# Substitutions in an antibody Fv modelled against a Frigidibacter glutaredoxin domain

The target, a glutaredoxin domain-containing protein from Frigidibacter: MSHNHIELFTTPTCPDCVILKRWLEAQGLVYIERDLRNPGIAEEARRRTGLRIAPITIIDGKALWGPAADQIARLRPLIGVAHAD

The starting heavy and light variable domains: VH: QVQLKQSDAELVKPGASVKISCKASGYSLDTAWVHWVKQKPEQGLDWIGYIDLFFGEPKYNEKFKDKVTLTADKSSSTASMHLNSLTSEDSAVYFCKRTYSYFDYWGQGTTLTVSS VL: DILMTQSHKFMSTSVGDRVSITCKASQDIGWDLAWYQQKPGRSPKVLIYSADNKYTGVPDRFTGSGSGTDFTLTISNVQSEDLTDYFCQQGYEPTFTFGVGTKLELK

Structure prediction before any mutation:
Amino acid sequence: MSHNHIELFTTPTCPDCVILKRWLEAQGLVYIERDLRNPGIAEEARRRTGLRIAPITIIDGKALWGPAADQIARLRPLIGVAHAD
Amino acid sequence: QVQLKQSDAELVKPGASVKISCKASGYSLDTAWVHWVKQKPEQGLDWIGYIDLFFGEPKYNEKFKDKVTLTADKSSSTASMHLNSLTSEDSAVYFCKRTYSYFDYWGQGTTLTVSS
Amino acid sequence: DILMTQSHKFMSTSVGDRVSITCKASQDIGWDLAWYQQKPGRSPKVLIYSADNKYTGVPDRFTGSGSGTDFTLTISNVQSEDLTDYFCQQGYEPTFTFGVGTKLELK
């Protein structure tokens, strides 16, 4: 079973980003954080996803966006969510 | 259908305290933030702070830090704002809101009148 | 705190006109700017988020532009229901400050 490749586009002050990061960490998942306050990162996110918002999760090439709760619901089937908290 | 329902208007005397509540329905708020905003007549909007309904951790505008306490009750999906030591400067409409990019919900507002 | 300046508290226009409302940030906030409309006695509602993204259901006559420190809300073909208050708000960092607002009035 391969590890998921997770990229997370965030800003430092985004509340949903904080929730999403804490949830991913509670699942024991490793992710690469991309800071959207950097103009180059924001432009890259728009180019790759068509979106300039936070948070955006890219998991194994699939982009998820929206509030943390919506993203978490969509993430569970992608990561095998039977993990105990 | 998401709704934010705030408690009723309050008429109180100077020096009193008041609690304004904001109850969410039609959507899980266990991973959401609730923001609070003050609006005085003929004046703009002041951001008061937010509270995370999942972790219960507030963040305050420094201007309101000694006036306001934000709390949350995850089991009832209710955020509350406590205002202490009321003066006429606290008379305003107070809004709770939940906003994320393409997702914008406001409570109906709670009018607070502080009158001697 | 990041100061959000709306240089015109009042603007006069006519139905059918094009009007532009400006908002200037005291520091670079990137794209983290929202525009709100508020009618008397009502809660505000978002028109534009992330500087240039139109919120769902907002008429096409509303457009947002700008980045960094200078932002504009443009209303093409002004309708009578547009003659109300408009606020900008930065979402870059707490304190999430608002502009003082611009009231759009009939000429």

The site centres on the target's Thr11–Pro15 stretch and its loops at Arg52–Pro55 and Trp65–Pro67. Around these lie a helix carrying Asp16, Val18, Ile19 and Arg22, and a flank with Leu36, Arg37 and Arg46.

All structures and outcomes here are computed predictions, untested by experiment. Numbering is sequential along each chain. Antibody residues are labelled heavy or light, and unlabelled residues are the target's. Each variant is built on the current lead, initially the starting design, which the model cannot place reliably.

## Heavy Y50E + light Y92H

Once heavy Y50E + light Y92H is introduced, the predicted interaction weakens. The substitutions replace tyrosines in CDR-H2 and CDR-L3 with an acid and a smaller polar ring. With no dependable pose before or after, contacts cannot explain the decline.

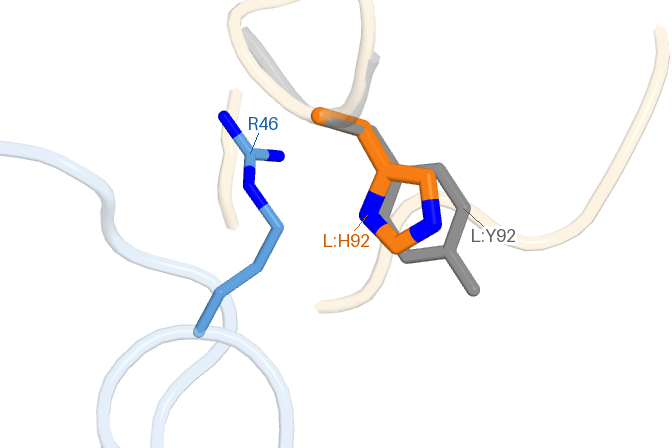
Light Y92H near Arg46, with the old binder laid onto the new pose, the old side chain gray, the new one orange and target residues blue. In every panel, a dashed line is a polar contact in that particular model; the text counts only contacts that most of the models share.

## Heavy S28N + light D32M

Introduced into the binder, heavy S28N + light D32M improves predicted affinity and gives the new lead. A pose emerges in which light Met32, in CDR-L1, rests against Thr11 and Arg37. Methionine may suit threonine's methyl group and arginine's aliphatic stem better than a short, charged aspartate does. Heavy Asn28, in CDR-H1, makes no lasting contact, but neither substitution is tested alone.

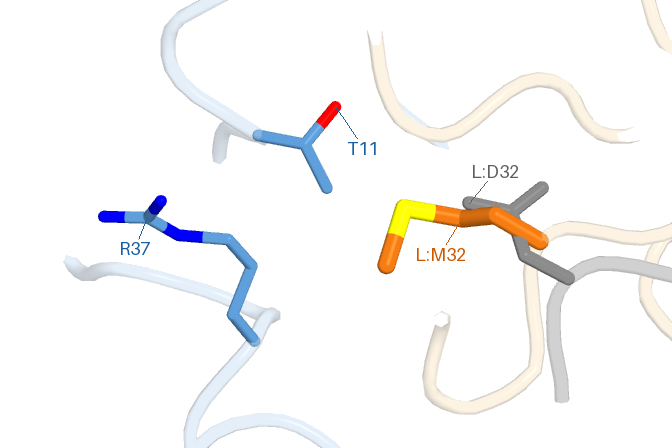
Light D32M with Thr11 and Arg37.

## Heavy E57Y + heavy Y100M

Owing to heavy E57Y + heavy Y100M, the modelled complex weakens. In the current lead, heavy Glu57 of CDR-H2 forms a salt bridge with Arg22. Heavy Tyr100 of CDR-H3 lies against Ala54, Gly66 and Pro67 and hydrogen-bonds to the backbone of the first two. The variant gives up both the charge and that hydroxyl, and either loss could explain why its pose becomes uncertain.

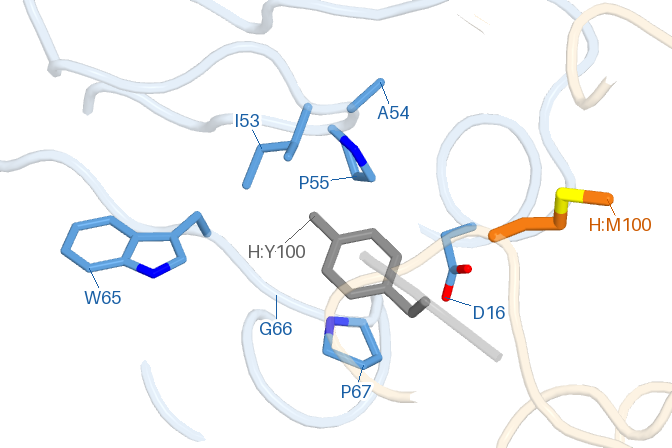
Heavy Y100M laid onto the earlier pose, with Ala54, Gly66, Pro67 and neighbours.

## Heavy Y100A + light W31A

With heavy Y100A + light W31A, the Fv is predicted to be a far looser binder than the current lead. Besides the heavy Tyr100 contacts, this removes the CDR-L1 indole that covers Leu36, Arg52 and Ile53. No reliable pose remains, probably because alanines cannot fill the space of these rings.

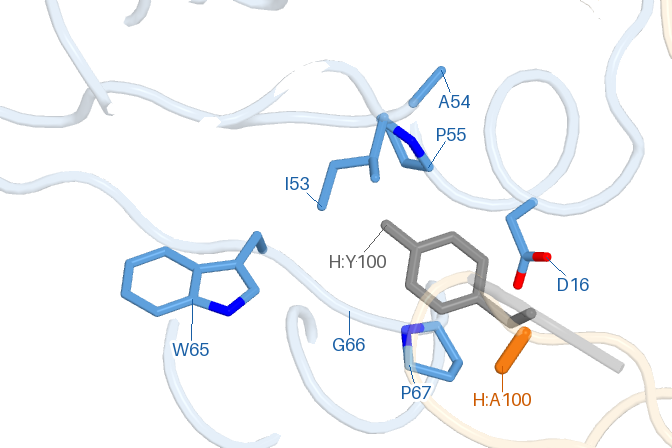
Heavy Y100A laid onto the earlier pose, with Ala54, Gly66, Pro67 and neighbours.

## Heavy S101Y + light P94F

Once heavy S101Y + light P94F is introduced, the predicted interaction strengthens greatly, and the pair is carried forward. In CDR-H3, heavy Ser101 only grazes Ile53, whereas tyrosine packs against Ile53 and Ala54. In CDR-L3, light Phe94 keeps proline's contact with Thr13, which now also meets light Phe96 and a backbone hydrogen bond from light Gly91.

Heavy Tyr102 loses its packing and hydrogen bond with Trp65, and a hydrogen bond between light Ser50 and Arg52 drops out. The added aromatic coverage seems to outweigh these losses, though the substitutions cannot be credited separately.

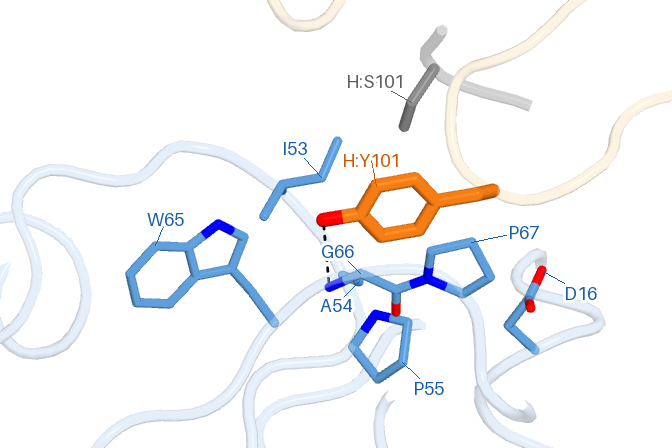
Heavy S101Y with Ile53, Ala54 and neighbours, the old binder laid onto the new pose.

## Heavy T99V

Heavy T99V improves computed affinity and joins the lead. Threonine at this CDR-H3 position has no steady target contact, and valine just brushes Pro15. Elsewhere, heavy Asp52 gains a salt bridge with Arg22. Swapping a hydroxyl for a methyl preserves the branched shape, so the benefit may come indirectly, from a better-seated loop.

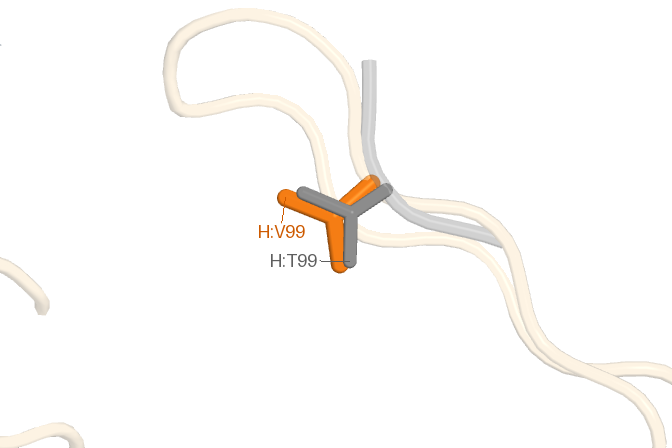
Heavy T99V, with no target residue close enough to draw.

## Light N53D + light G91Y

Owing to light N53D + light G91Y, the modelled complex weakens. In CDR-L2, light Asn53 only skims Arg52, while aspartate forms a salt bridge with Arg46. Light Ser50 regains its hydrogen bond with Arg52, and light Tyr91 keeps glycine's backbone bond to Thr13. These favorable-looking contacts do not account for the decline.

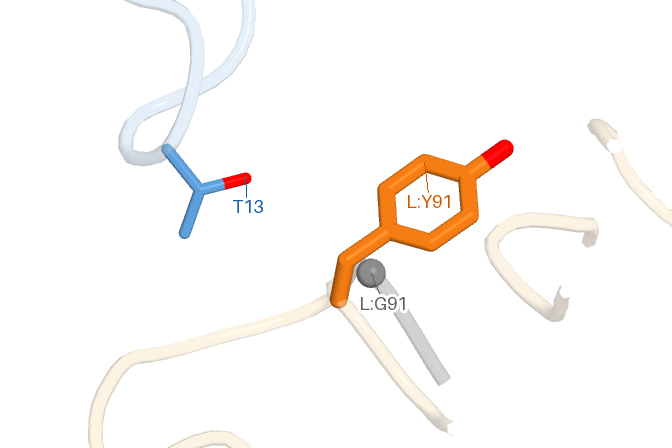
Light G91Y with Thr13.

## Light G91Y

Light G91Y alone yields a far looser predicted binder than the current lead. The backbone bond to Thr13 survives, so the cost may lie in crowding or in losing a loop conformation that favors glycine. The milder decline of the preceding variant suggests that light Asp53 partly compensates there.

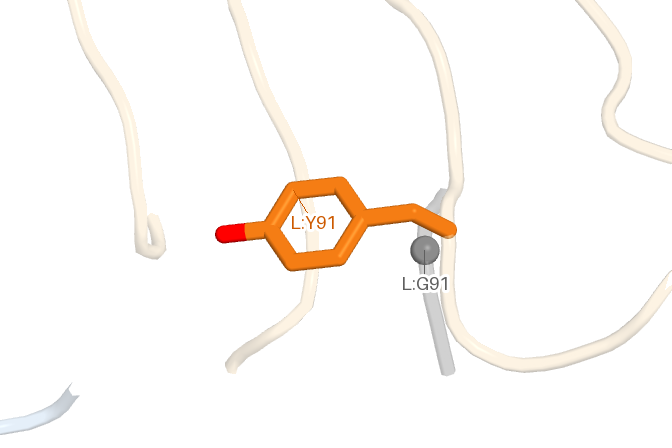
Light G91Y, with no target residue close enough to draw.

## Heavy F103Y

Once heavy F103Y is introduced, the predicted interaction weakens sharply. Heavy Phe103 has only a glancing contact with Pro67, yet adding a hydroxyl leaves the pose uncertain. This end of CDR-H3 usually packs between the variable domains, where a polar group may be hard to accommodate.

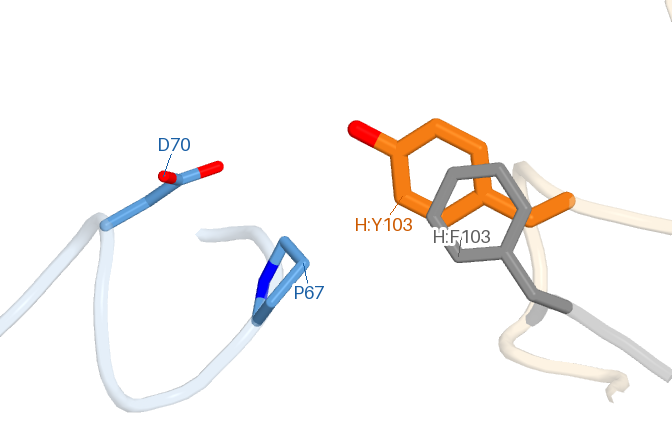
Heavy F103Y with Pro67 and Asp70.

## Light F96L

Introduced into the binder, light F96L severely compromises predicted affinity. Light Phe96 presses against Thr13, and with leucine the model finds no dependable placement. Both side chains are hydrophobic, so the ring's size and flat shape probably matter.

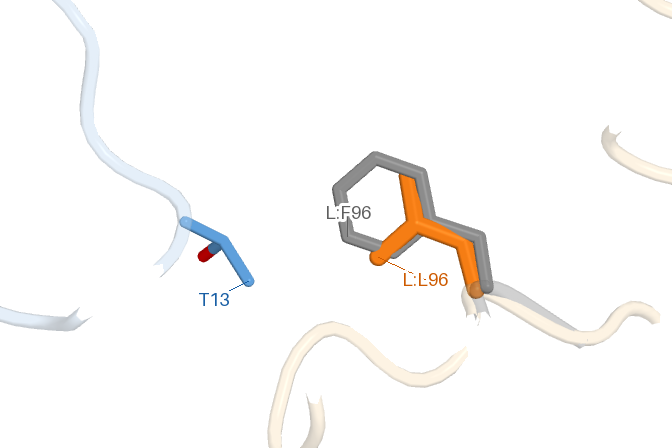
Light F96L laid onto the earlier pose, with Thr13.

## Heavy T31R + light T95P

Owing to heavy T31R + light T95P, the modelled complex weakens greatly. Heavy Thr31, in CDR-H1, packs against Ile19, whereas arginine only brushes Ile19 and Ala69. Heavy Val99 settles closer on Pro15, and light residue 95 has no steady contact either way. A long, charged side chain may fit this nonpolar patch poorly, or proline may distort CDR-L3.

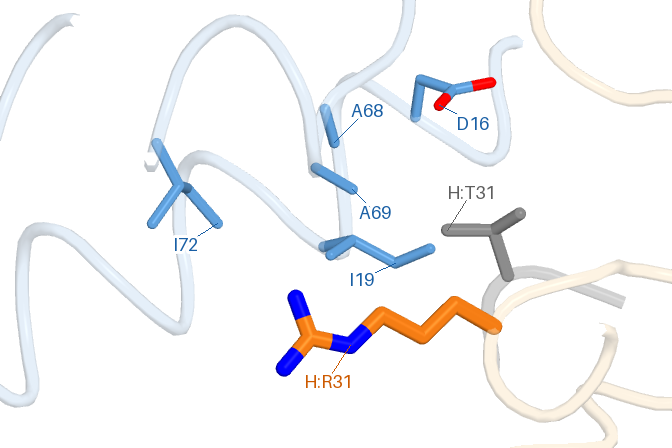
Heavy T31R with Ile19, Ala69 and neighbours.

## Heavy V34A + light G91Y

With heavy V34A + light G91Y, the Fv is predicted to bind far more loosely than the current lead. Heavy residue 34 makes no steady contact as valine or alanine, and light Tyr91 retains the Thr13 bond, but the pose shifts. Heavy Trp33 leaves Thr13, Cys14 and Val18, while heavy Tyr50 meets Pro15 and heavy Asp52 and Phe54 meet Ile19. Since light G91Y is very costly alone, the share of heavy V34A is unclear.

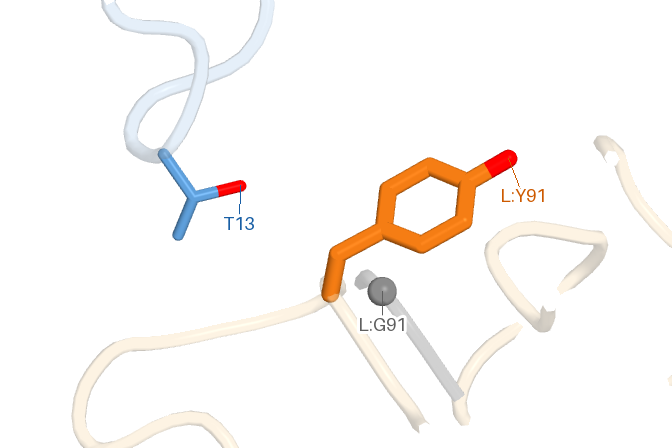
Light G91Y with Thr13.

## Light F94Y

Once light F94Y is introduced, the predicted interaction weakens markedly. The ring still packs against Thr13 and adds a hydrogen bond to its backbone, but heavy Trp33 loses Thr13 and Cys14. Satisfying the new hydroxyl may come at the expense of that packing.

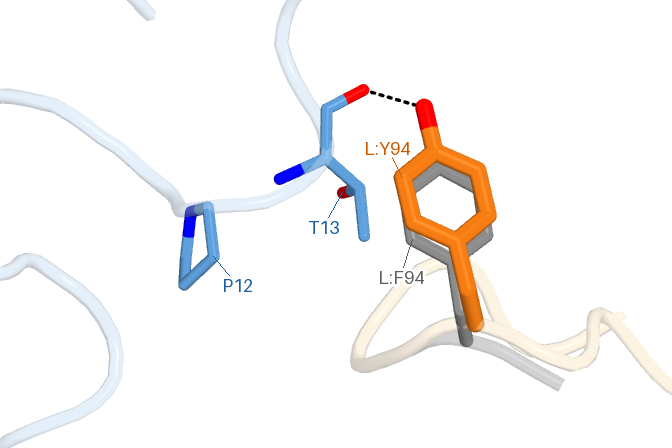
Light F94Y with Pro12 and Thr13.

## Heavy G56L + light G91Y

Heavy G56L + light G91Y leaves computed affinity badly compromised. Neither glycine nor leucine at heavy position 56 holds a target contact, and the light-chain backbone bond to Thr13 persists. Heavy Asp52 loses its salt bridge with Arg22, perhaps because leucine alters the CDR-H2 turn, although light G91Y alone could explain the decline.

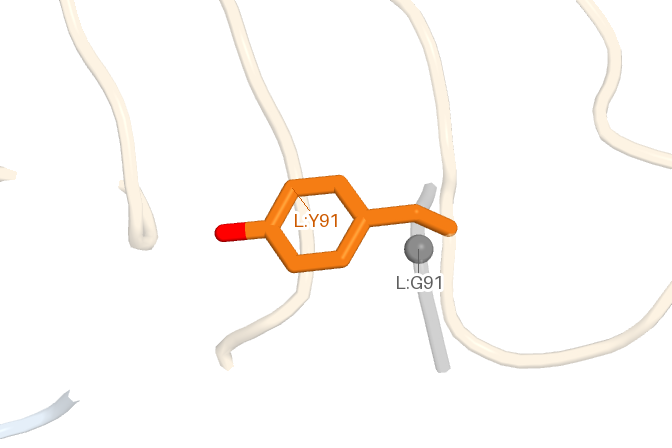
Light G91Y, with no target residue close enough to draw.

## Heavy Y100W + heavy F103L

Owing to heavy Y100W + heavy F103L, the modelled complex weakens. In the current lead, heavy Tyr100 packs only on Pro67. Tryptophan also reaches Asp16, Ile53–Pro55 and Gly66 and hydrogen-bonds to the Ala54 backbone, while heavy Leu103 meets Pro67 more fully than phenylalanine does. However, the pose shifts, moving heavy Trp33 from Thr13, Cys14 and Val18 to Asp16 and Ile19. The new contacts apparently do not repay that displacement.

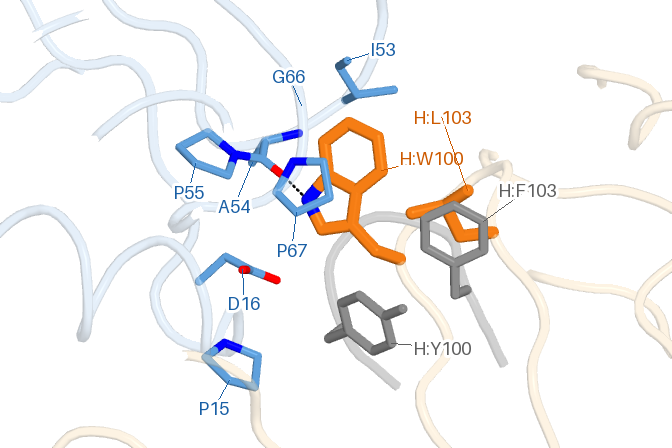
Heavy Y100W + heavy F103L with Pro15, Asp16, Ile53–Pro55, Gly66 and Pro67.

## The resulting design

The best design carries heavy S28N + T99V + S101Y and light D32M + P94F. It has a confidently modelled interface and is predicted to bind far better than the start.

Its sequences: VH: QVQLKQSDAELVKPGASVKISCKASGYNLDTAWVHWVKQKPEQGLDWIGYIDLFFGEPKYNEKFKDKVTLTADKSSSTASMHLNSLTSEDSAVYFCKRVYYYFDYWGQGTTLTVSS VL: DILMTQSHKFMSTSVGDRVSITCKASQDIGWMLAWYQQKPGRSPKVLIYSADNKYTGVPDRFTGSGSGTDFTLTISNVQSEDLTDYFCQQGYEFTFTFGVGTKLELK

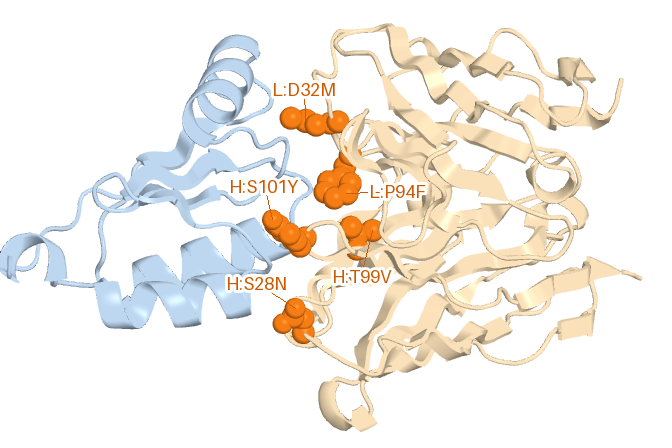
The final complex, target pale blue and binder pale orange, with side chains that differ from the start as orange spheres.

## What this target wants from a binder

The predictions favor aromatic coverage of Thr13 and its neighbours. Heavy Trp33 spans Thr13–Pro15 and Val18, light Phe94 and Phe96 pack on Thr13, and light Gly91 bonds to it through the backbone. A second aromatic group covers the other loops: heavy Tyr101 lies across Ile53–Pro55, Gly66 and Pro67 and hydrogen-bonds with Asp16 and Gly66, heavy Tyr100 meets Pro67, and heavy Tyr102, light Trp31 and light Tyr49 meet Ile53.

At the edges, the models favor nonpolar packing from light Met32 on Thr11, Leu36 and Arg37, compact heavy Thr31 on Ile19, and valine at heavy 99. Acids answer the arginines, with heavy Asp52 pairing with Arg22 and light Asp52 with the target's Arg52.

The predictions argue against tyrosine at light 91, an added hydroxyl at light 94 or heavy 103, and leucine in place of the ring at light 96. Extra contacts do not pay off in any variant that pulls heavy Trp33 away from Thr13 and Cys14.